# Reading the interface between a minibinder and general stress protein 26

This site on bacterial general stress protein 26 poses a problem of mixed chemistry. A binder must cover exposed methionine, leucine and tyrosine side chains while accommodating backbone polar groups and a negatively charged glutamate.

Target sequence: MDQTTALRLSRELIAAVPAAYLTTINAGVDFPETRAMLNLRNPALYPGLAAVFAGFGDDLGTYFSTNTSSPKVGQVTADPRACVYYCQPSDWHGLTLQGRLELVEDPALKAALWQPGWEMYYPAGVGDPDYALLRFRPVRAKFYHQLSVCTMDLAEHSA

Starting minibinder, 81 residues: MKKPIASEEVVKFVFDFLKKNGVEVKSDMSEKEKKKFAKAFVEAYKKLKEKYKLSPQDKNNLKFFLMEKVGDSENSFKGLD

Co-folded model of the target and the binder:
């Protein structure tokens, strides 16, 4: 499978699934840790963010909302290496992204990514000090769909 | 049939229900507190679905909130969706 087709199918998979599975390095116990995260790139779930990701093109990166107080933010600060996994098991479709996380400091970007209903996580709203936004920048991907596989080195995308 | 509800009102409905049931949501709940929270949260979700048409985003947000607070539990998600 060529890389152009694998990138297109990868974007289609990302757009179709409700969750991203984020793996961080838990330096405290020297093991990786994985949890489900909101998939902000799913346009059925986040139609208001479609414009944010429309400019990404071949950039398979994303953002994650989380809590400043969460152990994962401390893990990212200690070691920014991360893996993001998307899958549709019923279609034998999976995408592993390897890259780095960084904490977003820009208040305008944090406000632009804010979603209605997030008051459940962040009671003080978009200005809640526990509202944290992570930027994921992948550098490598492994793709499978049915019996096809592809490994892709991804160009680093600057802001 | 069912009327829509704004996402902010979904959040208010759930937190008001939790409060009426003596549940406080904290970042470091004990296992006992998690079980009490999960029971009340699932009941709030059921009542919310009976009364309103929930958007896909609101359903997803509620499922992830429950999972984040109590971890992955097959029983916690059985009544959702």
């Amino acid at each position: 499978m060529d890389q152009t087709t694998a990138l297109r199918l990868s974007r289609e998979l990302i757009a179709a699934v409700p969750a991203a599975y984020l793996t961080t390095i838990n330096a405290g116990v020297d093991f990786p840790e994985t949890r489900a995260m909101l998939n902000l790139r799913n346009p059925a779930l986040y139609p208001g963010l479609a414009a944010v990701f429309a400019g990404f093109g071949d950039d398979l990166g994303t953002y994650f909302s989380t809590n400043t107080s969460s152990p994962k933010v401390g893990q990212v600060t200690a070691d920014p290496r991360a893996c993001v996994y998307y899958c549709q098991p019923s279609d034998w479709h999976g995408l592993t992204l390897q890259g780095r996380l960084e904490l977003v400091e820009d208040p305008a970007l944090k406000a632009a990514l804010w979603q209605p209903g997030w008051e459940m996580y962040y009671p003080a709203g978009v200005g809640d000090p526990d509202y944290a936004l992570l930027r994921f920048r992948p550098v490598r991907a492994k793709f499978y769909h049915q019996l096809s596989v592809c490994t892709m080195d991804l160009a680093e995308h600057s802001a | 049939m069912k009327k829509p509800i704004a996402s902010e009102e979904v959040v208010k409905f759930v937190f008001d229900f939790l409060k009426k049931n003596g549940v406080e949501v904290k970042s470091d709940m004990s296992e006992k507190e998690k079980k009490k929270f999960a029971k009340a949260f699932v009941e709030a979700y059921k009542k919310l679905k009976e009364k309103y048409k929930l958007s896909p985003q609101d359903k997803n947000n509620l499922k992830f909130f429950l999972m984040e607070k109590v971890g992955d539990s097959e029983n916690s998600f059985k009544g959702l969706d």

The binder's first helix faces the target's stretch from Pro116 to Met120. Its third helix reaches Met120 and Tyr121, a strand from Ala36 to Leu38, and a loop bearing Leu45 and Tyr46. All structures and binding outcomes here are computed predictions, not measurements. A script chooses the substitutions, each time modifying the best design so far.

## 1. Binder positions 60 and 65

With aspartate in place of Asn60 and alanine in place of Phe65, is the candidate predicted to bind less well than the starting design?

Yes, far weaker binding is predicted. In the starting design, Asn60 rests against the target's Leu45, and Phe65 covers its Met120 and Tyr121. The candidate cannot be placed reliably. Losing the ring and putting a charge beside leucine are both plausible costs.

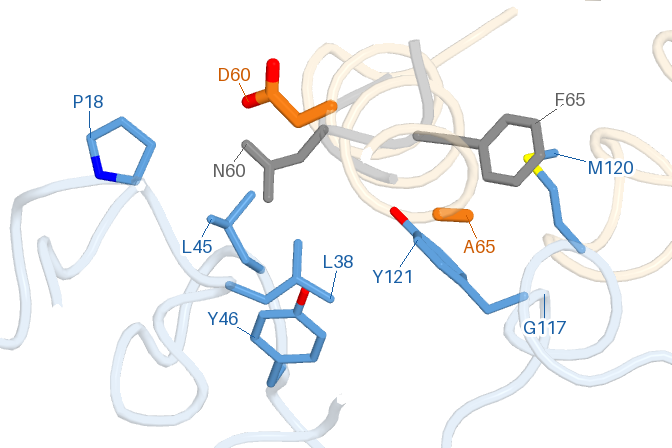
Aspartate 60 and alanine 65 are laid onto the earlier pose near the target's Leu45, Met120 and Tyr121, with old side chains gray, new ones orange and target residues blue. Each close-up shows one of several predicted models, with close polar atoms joined by dashes; the description keeps to bonds found in a majority of the models.

## 2. Binder positions 29 and 65

Would leucine in place of Met29, with tyrosine in place of Phe65, be preferred over the best design so far?

Yes, the candidate is predicted to bind better, and both substitutions carry forward. Position 29, in a loop, makes no lasting target contact with either residue. Like phenylalanine, Tyr65 lies against the target's Met120 and Tyr121 and hydrogen-bonds to Tyr121 through its own backbone. These unchanged contacts do not explain the gain.

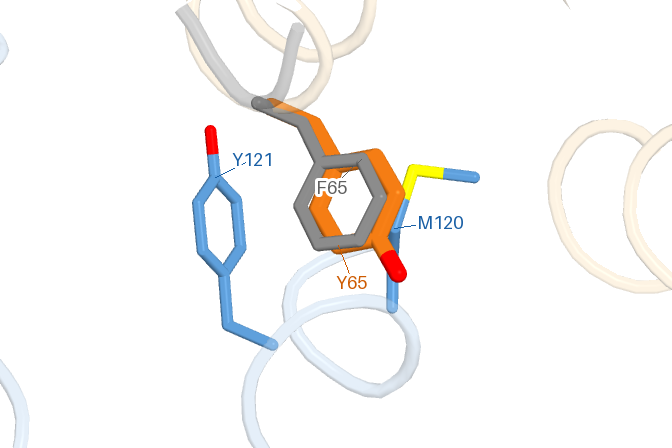
Tyrosine in place of Phe65 is shown with the target's Met120 and Tyr121.

## 3. Binder position 14

Before arginine in place of Val14 goes on an order sheet, is it predicted to hurt binding?

Yes, predicted binding suffers badly. Val14, in the first helix, touches the target's Met120, whereas the arginine candidate finds no dependable pose. A long, charged side chain probably fits poorly where a compact, nonpolar one meets methionine.

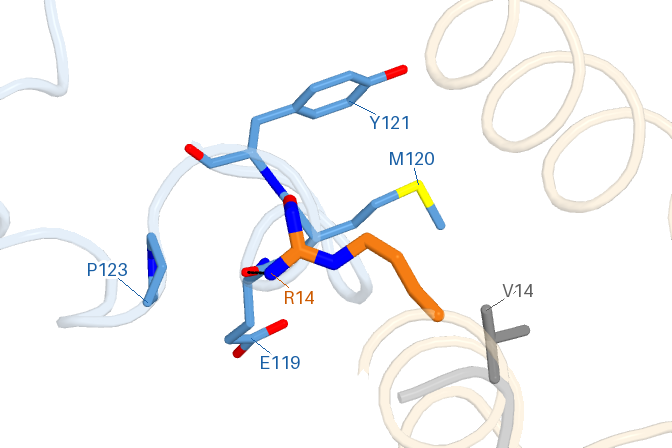
Arginine in place of Val14 is shown near the target's Glu119, Met120 and Tyr121.

## 4. Binder positions 15 and 64

How would you describe the impact of tyrosine in place of Phe15 and methionine in place of Phe64?

Negative, according to the prediction. Tyr15 keeps phenylalanine's contact with the target's Met120 and adds a hydrogen bond to its backbone. Met64 still meets the target's Ala36, Met37 and Leu38, but not Ala19. The binder's Leu62 also loses Met120, and its Met67 loses Ala36. Looser packing may outweigh the new bond, though neither substitution can be singled out.

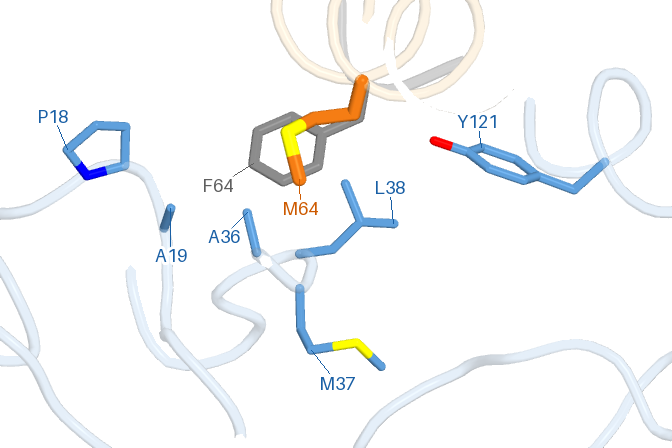
Methionine in place of Phe64 is shown with the target's Ala19, Ala36, Met37 and Leu38.

## 5. Binder position 64

Is the candidate with arginine in place of Phe64 expected to bind less well than the best design so far?

Yes, weaker binding is predicted. Arginine retains contact with the target's strand and hydrogen-bonds to the backbone of Ala36, but gives up Ala19. This nonpolar surface probably suits a flat, nonpolar ring better than a flexible, charged chain.

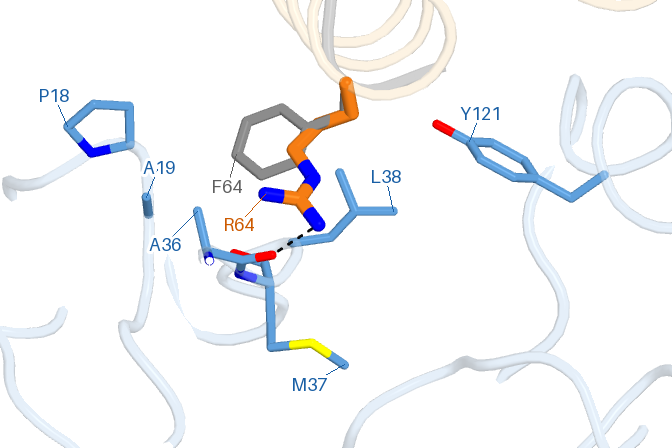
Arginine in place of Phe64 is shown with the target's Ala19, Ala36, Met37 and Leu38.

## 6. Binder position 57

Would phenylalanine in place of Gln57 be preferred for engaging the target?

Yes, it is modelled as binding better and carries forward. In the best design so far, Gln57 touches only the target's Tyr46. Phenylalanine keeps that contact and extends across Gln115, Pro116, Gly117 and Trp118, while the binder's Glu8 comes against Pro116. The ring appears to fill the space between these target segments, burying more surface.

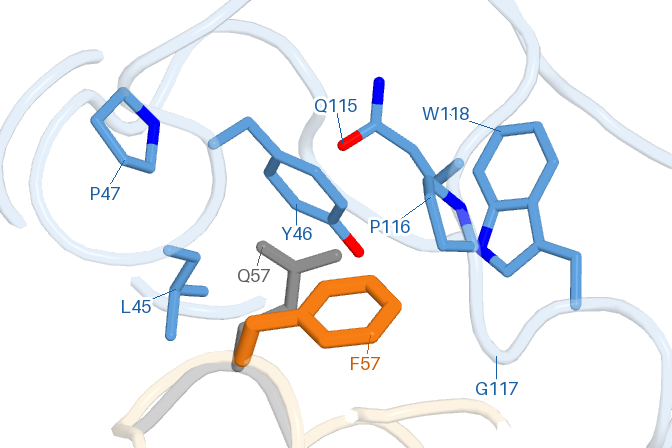
Phenylalanine in place of Gln57 is shown with the target's Tyr46 and Gln115 through Trp118.

## 7. Binder positions 61 and 64

Does tyrosine in place of both Asn61 and Phe64 hurt predicted binding?

Yes, predicted binding falls sharply. Asn61 had hydrogen-bonded to the target's Gly117 backbone and to Tyr121, while Phe64 covered Ala19 and the strand. No convincing arrangement emerges for the candidate. Crowding at 61 or a hydroxyl against nonpolar surface at 64 could be responsible.

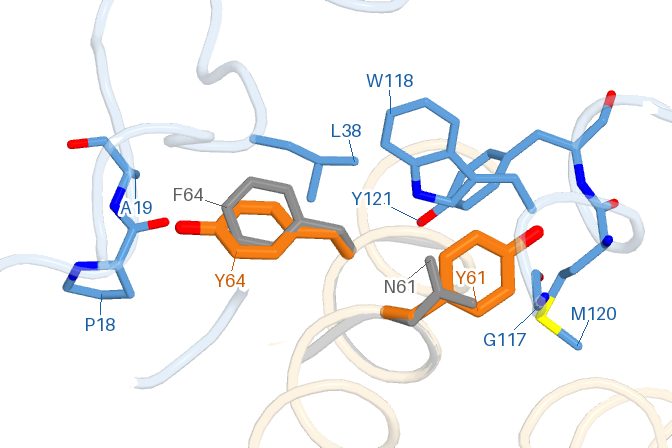
Tyrosines 61 and 64 are laid onto the earlier pose near the target's Ala19, Leu38, Gly117 and Tyr121.

## 8. Binder positions 8 and 38

What is the likely impact of lysine in place of both Glu8 and Ala38?

Positive, by prediction, and both lysines carry forward. Glu8 had touched the target's Pro116 while sitting near the like charge of Glu119; Lys8 lies against Glu119 instead. The binder's position 38, in its second helix, has no persistent target contact before or after. Relief of repulsion is a reasonable inference, but the substitutions are not tested separately.

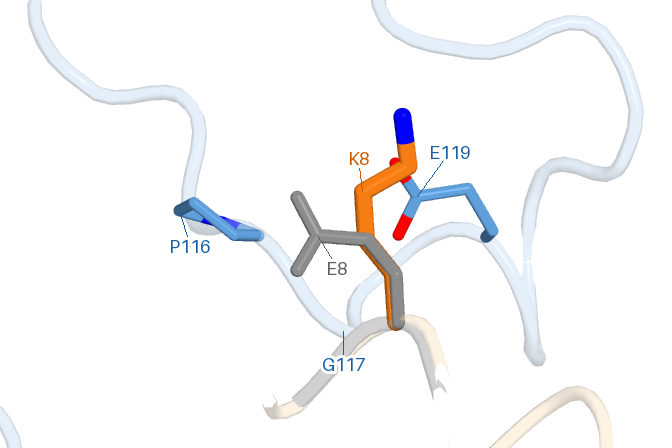
Lysine in place of Glu8 is shown with the target's Pro116, Gly117 and Glu119.

## 9. Binder positions 41 and 65

Is weaker binding predicted with glutamate in place of both Phe41 and Tyr65?

Yes, much weaker binding is predicted. Phe41, from the second helix, and Tyr65 both contact the target's Met120, and Tyr65 also meets Tyr121. The candidate's placement becomes uncertain. Exchanging these rings for carboxylates probably strips the methionine of nonpolar cover and brings negative charge toward the target's Glu119.

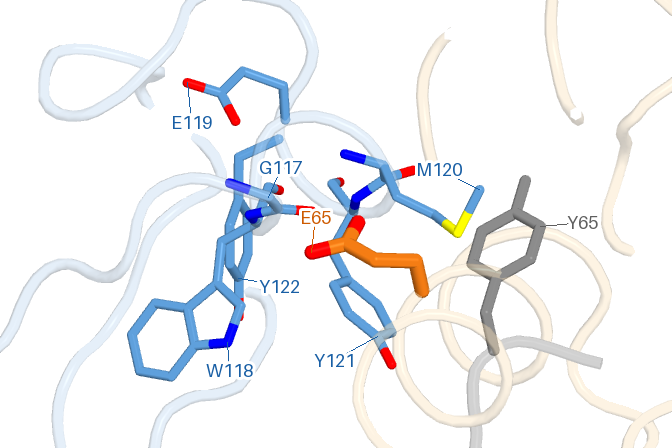
Glutamate in place of Tyr65 is laid onto the earlier pose near the target's Glu119, Met120 and Tyr121.

## 10. Binder positions 7 and 8

Would glycine in place of Ser7, with arginine in place of Lys8, be preferred?

No, the best design so far is predicted to bind better. Serine and glycine alike only graze the target's Pro116 and Gly117. Arg8 keeps the contact with Glu119 and adds a salt bridge, but the binder's Asn61 no longer nestles against the target's Tyr121. Glycine may loosen the helix, or arginine may shift the fit; the new ion pair does not ensure a gain.

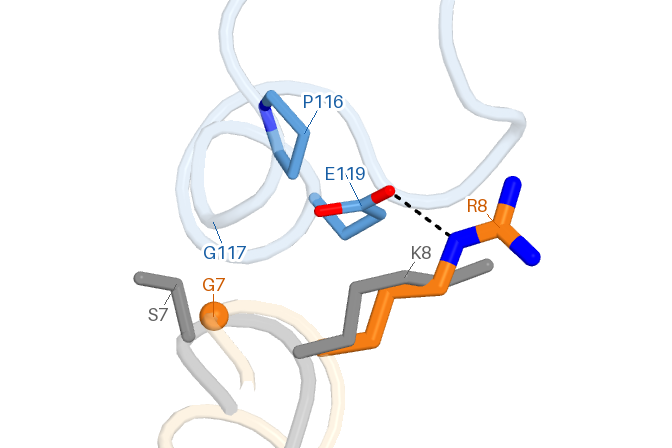
Glycine in place of Ser7 and arginine in place of Lys8 are shown with the target's Pro116, Gly117 and Glu119.

## 11. Binder position 41

Before histidine in place of Phe41 is ordered, is it expected to hurt binding?

Yes, modelled binding suffers. Phenylalanine reaches the target's Met120, but histidine holds no consistent target contact. Its smaller, more polar ring seems a poorer partner for methionine.

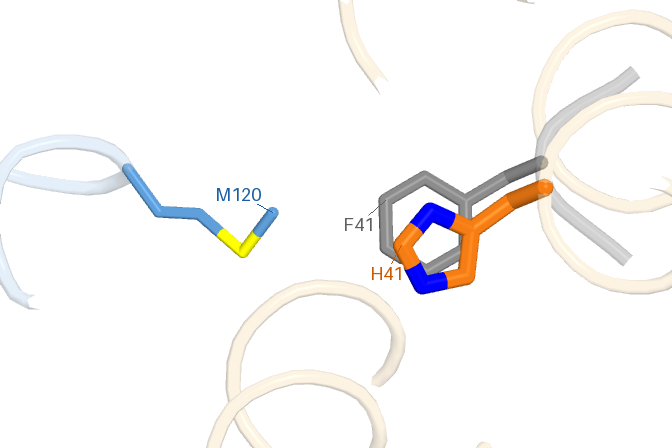
Histidine in place of Phe41 is shown with the target's Met120.

## 12. Binder positions 61 and 65

How would you describe the impact of aspartate in place of Asn61 and phenylalanine in place of Tyr65?

Strongly negative, the prediction says. Asn61's hydrogen bonds to the target's Gly117 and Tyr121, and Tyr65's cover of Met120 and Tyr121, give way to an unresolved pose. Phenylalanine served at 65 in the starting design, so suspicion falls on aspartate, which is charged and lacks asparagine's side-chain hydrogen-bond donor. The pairing leaves this unproven.

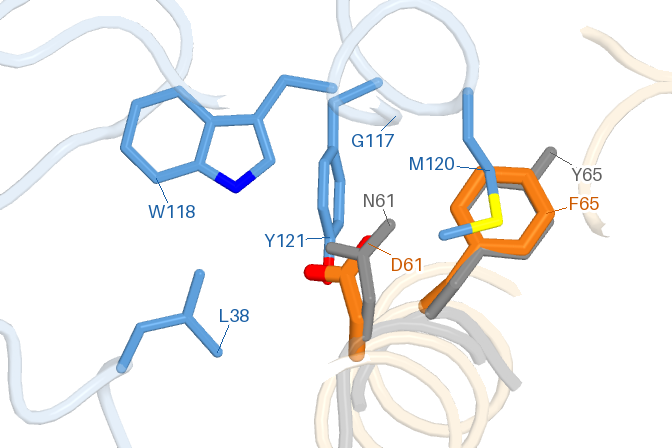
Aspartate in place of Asn61 and phenylalanine in place of Tyr65 are shown with the target's Gly117, Met120 and Tyr121.

## 13. Binder positions 57 and 65

Is the candidate with glutamine in place of Phe57 and phenylalanine in place of Tyr65 expected to bind less well?

Yes, weaker binding is predicted. Gln57 keeps the target's Tyr46 and hydrogen-bonds to the Pro116 backbone, but loses the ring's broad contact from Gln115 to Trp118. Phe65 preserves tyrosine's contacts, and the binder's Ser7 settles against Pro116. The result agrees with candidate 6 on the ring at 57, without isolating position 65.

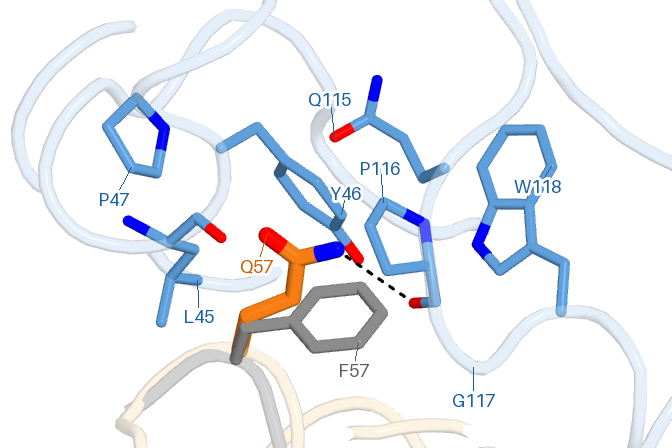
Glutamine in place of Phe57 is shown with the target's Tyr46 and Gln115 through Trp118.

## 14. Binder positions 56 and 64

Would lysine in place of Pro56, with valine in place of Phe64, be preferred?

No, the best design so far is predicted to bind far better. Its Pro56 brushes the target's Ala44 and Leu45, and its Phe64 spans Ala36 to Leu38. The candidate lacks a trustworthy pose. Valine may be too short to cover the strand, although replacing proline could also disturb the third helix.

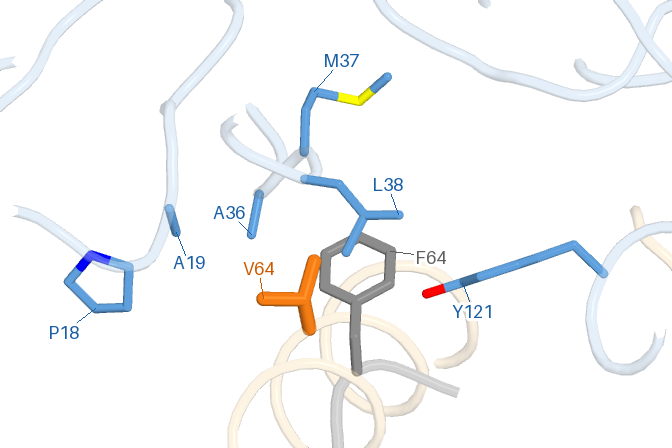
Valine in place of Phe64 is shown with the target's Ala36, Met37 and Leu38.

## 15. Binder position 61

Does tryptophan in place of Asn61 hurt predicted binding?

Yes, computed binding suffers severely. Asparagine tucks against the target's Tyr121 and hydrogen-bonds to both it and the Gly117 backbone, whereas tryptophan leaves the complex poorly defined. This lone substitution shows that position 61 matters, probably because a small, neutral amide satisfies both the space and its polar groups.

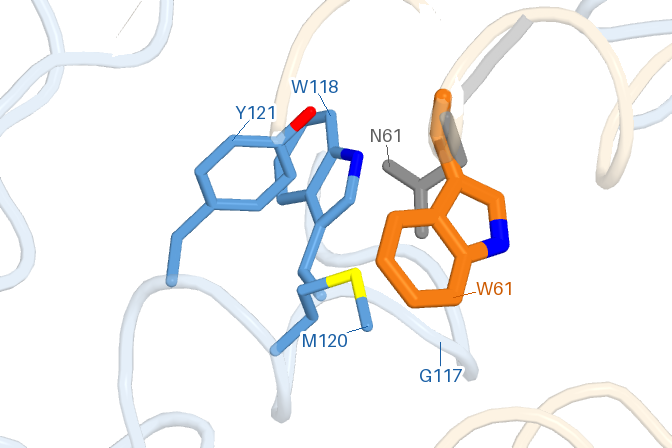
Tryptophan in place of Asn61 is laid onto the earlier pose near the target's Gly117, Trp118, Met120 and Tyr121.

## 16. Binder positions 61 and 65

What is the likely impact of tyrosine in place of Asn61 and serine in place of Tyr65?

Strongly negative, as modelled. The candidate removes the amide that bonds to the target's Gly117 and Tyr121, along with the ring covering Met120 and Tyr121, and no credible pose remains. Either loss could contribute.

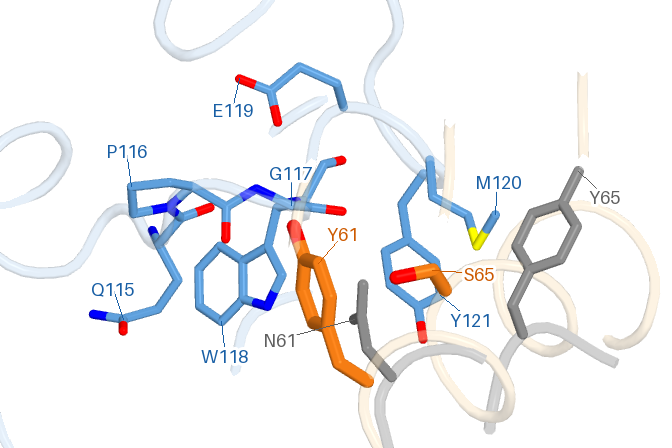
Tyrosine 61 and serine 65 are laid onto the earlier pose near the target's Gly117, Met120 and Tyr121.

## What this target wants from a binder

The best design overall is candidate 8, which carries Lys8, Leu29, Lys38, Phe57 and Tyr65. It is predicted to bind far better than the starting design, with a confidently modelled interface.

Final sequence: MKKPIASKEVVKFVFDFLKKNGVEVKSDLSEKEKKKFKKAFVEAYKKLKEKYKLSPFDKNNLKFYLMEKVGDSENSFKGLD

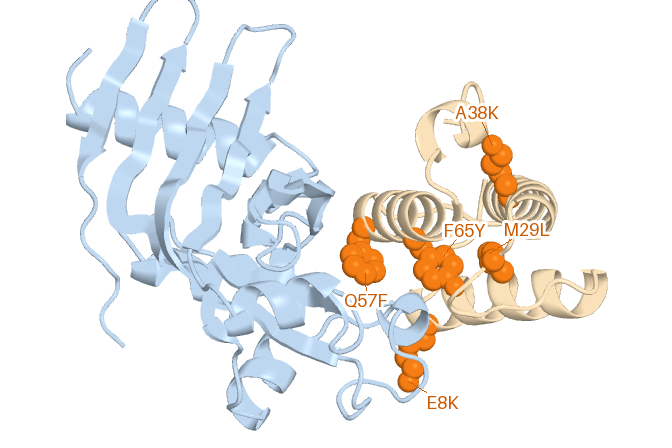
The whole final complex shows the target in pale blue and the binder in pale orange, with side chains that differ from the start as orange spheres.

The predictions favor nonpolar cover for the target's Met120, supplied by the binder's Val11, Val14, Phe15, Phe41, Leu62 and Tyr65. They favor asparagine at 61, bonding to the target's Gly117 and Tyr121, and phenylalanine at both 57, between Tyr46 and the Gln115 to Trp118 stretch, and 64, against the Ala36 to Leu38 strand. An aromatic ring at 65 and lysine at 8, beside the target's Glu119, also appear suitable, though that evidence comes from paired substitutions.

The predictions argue against charged or more polar side chains at 14 and 41, against replacing the amide at 61, and against giving up the rings at 57, 64 or 65. At this site, they do not favor an extra hydrogen bond or salt bridge that comes with poorer packing.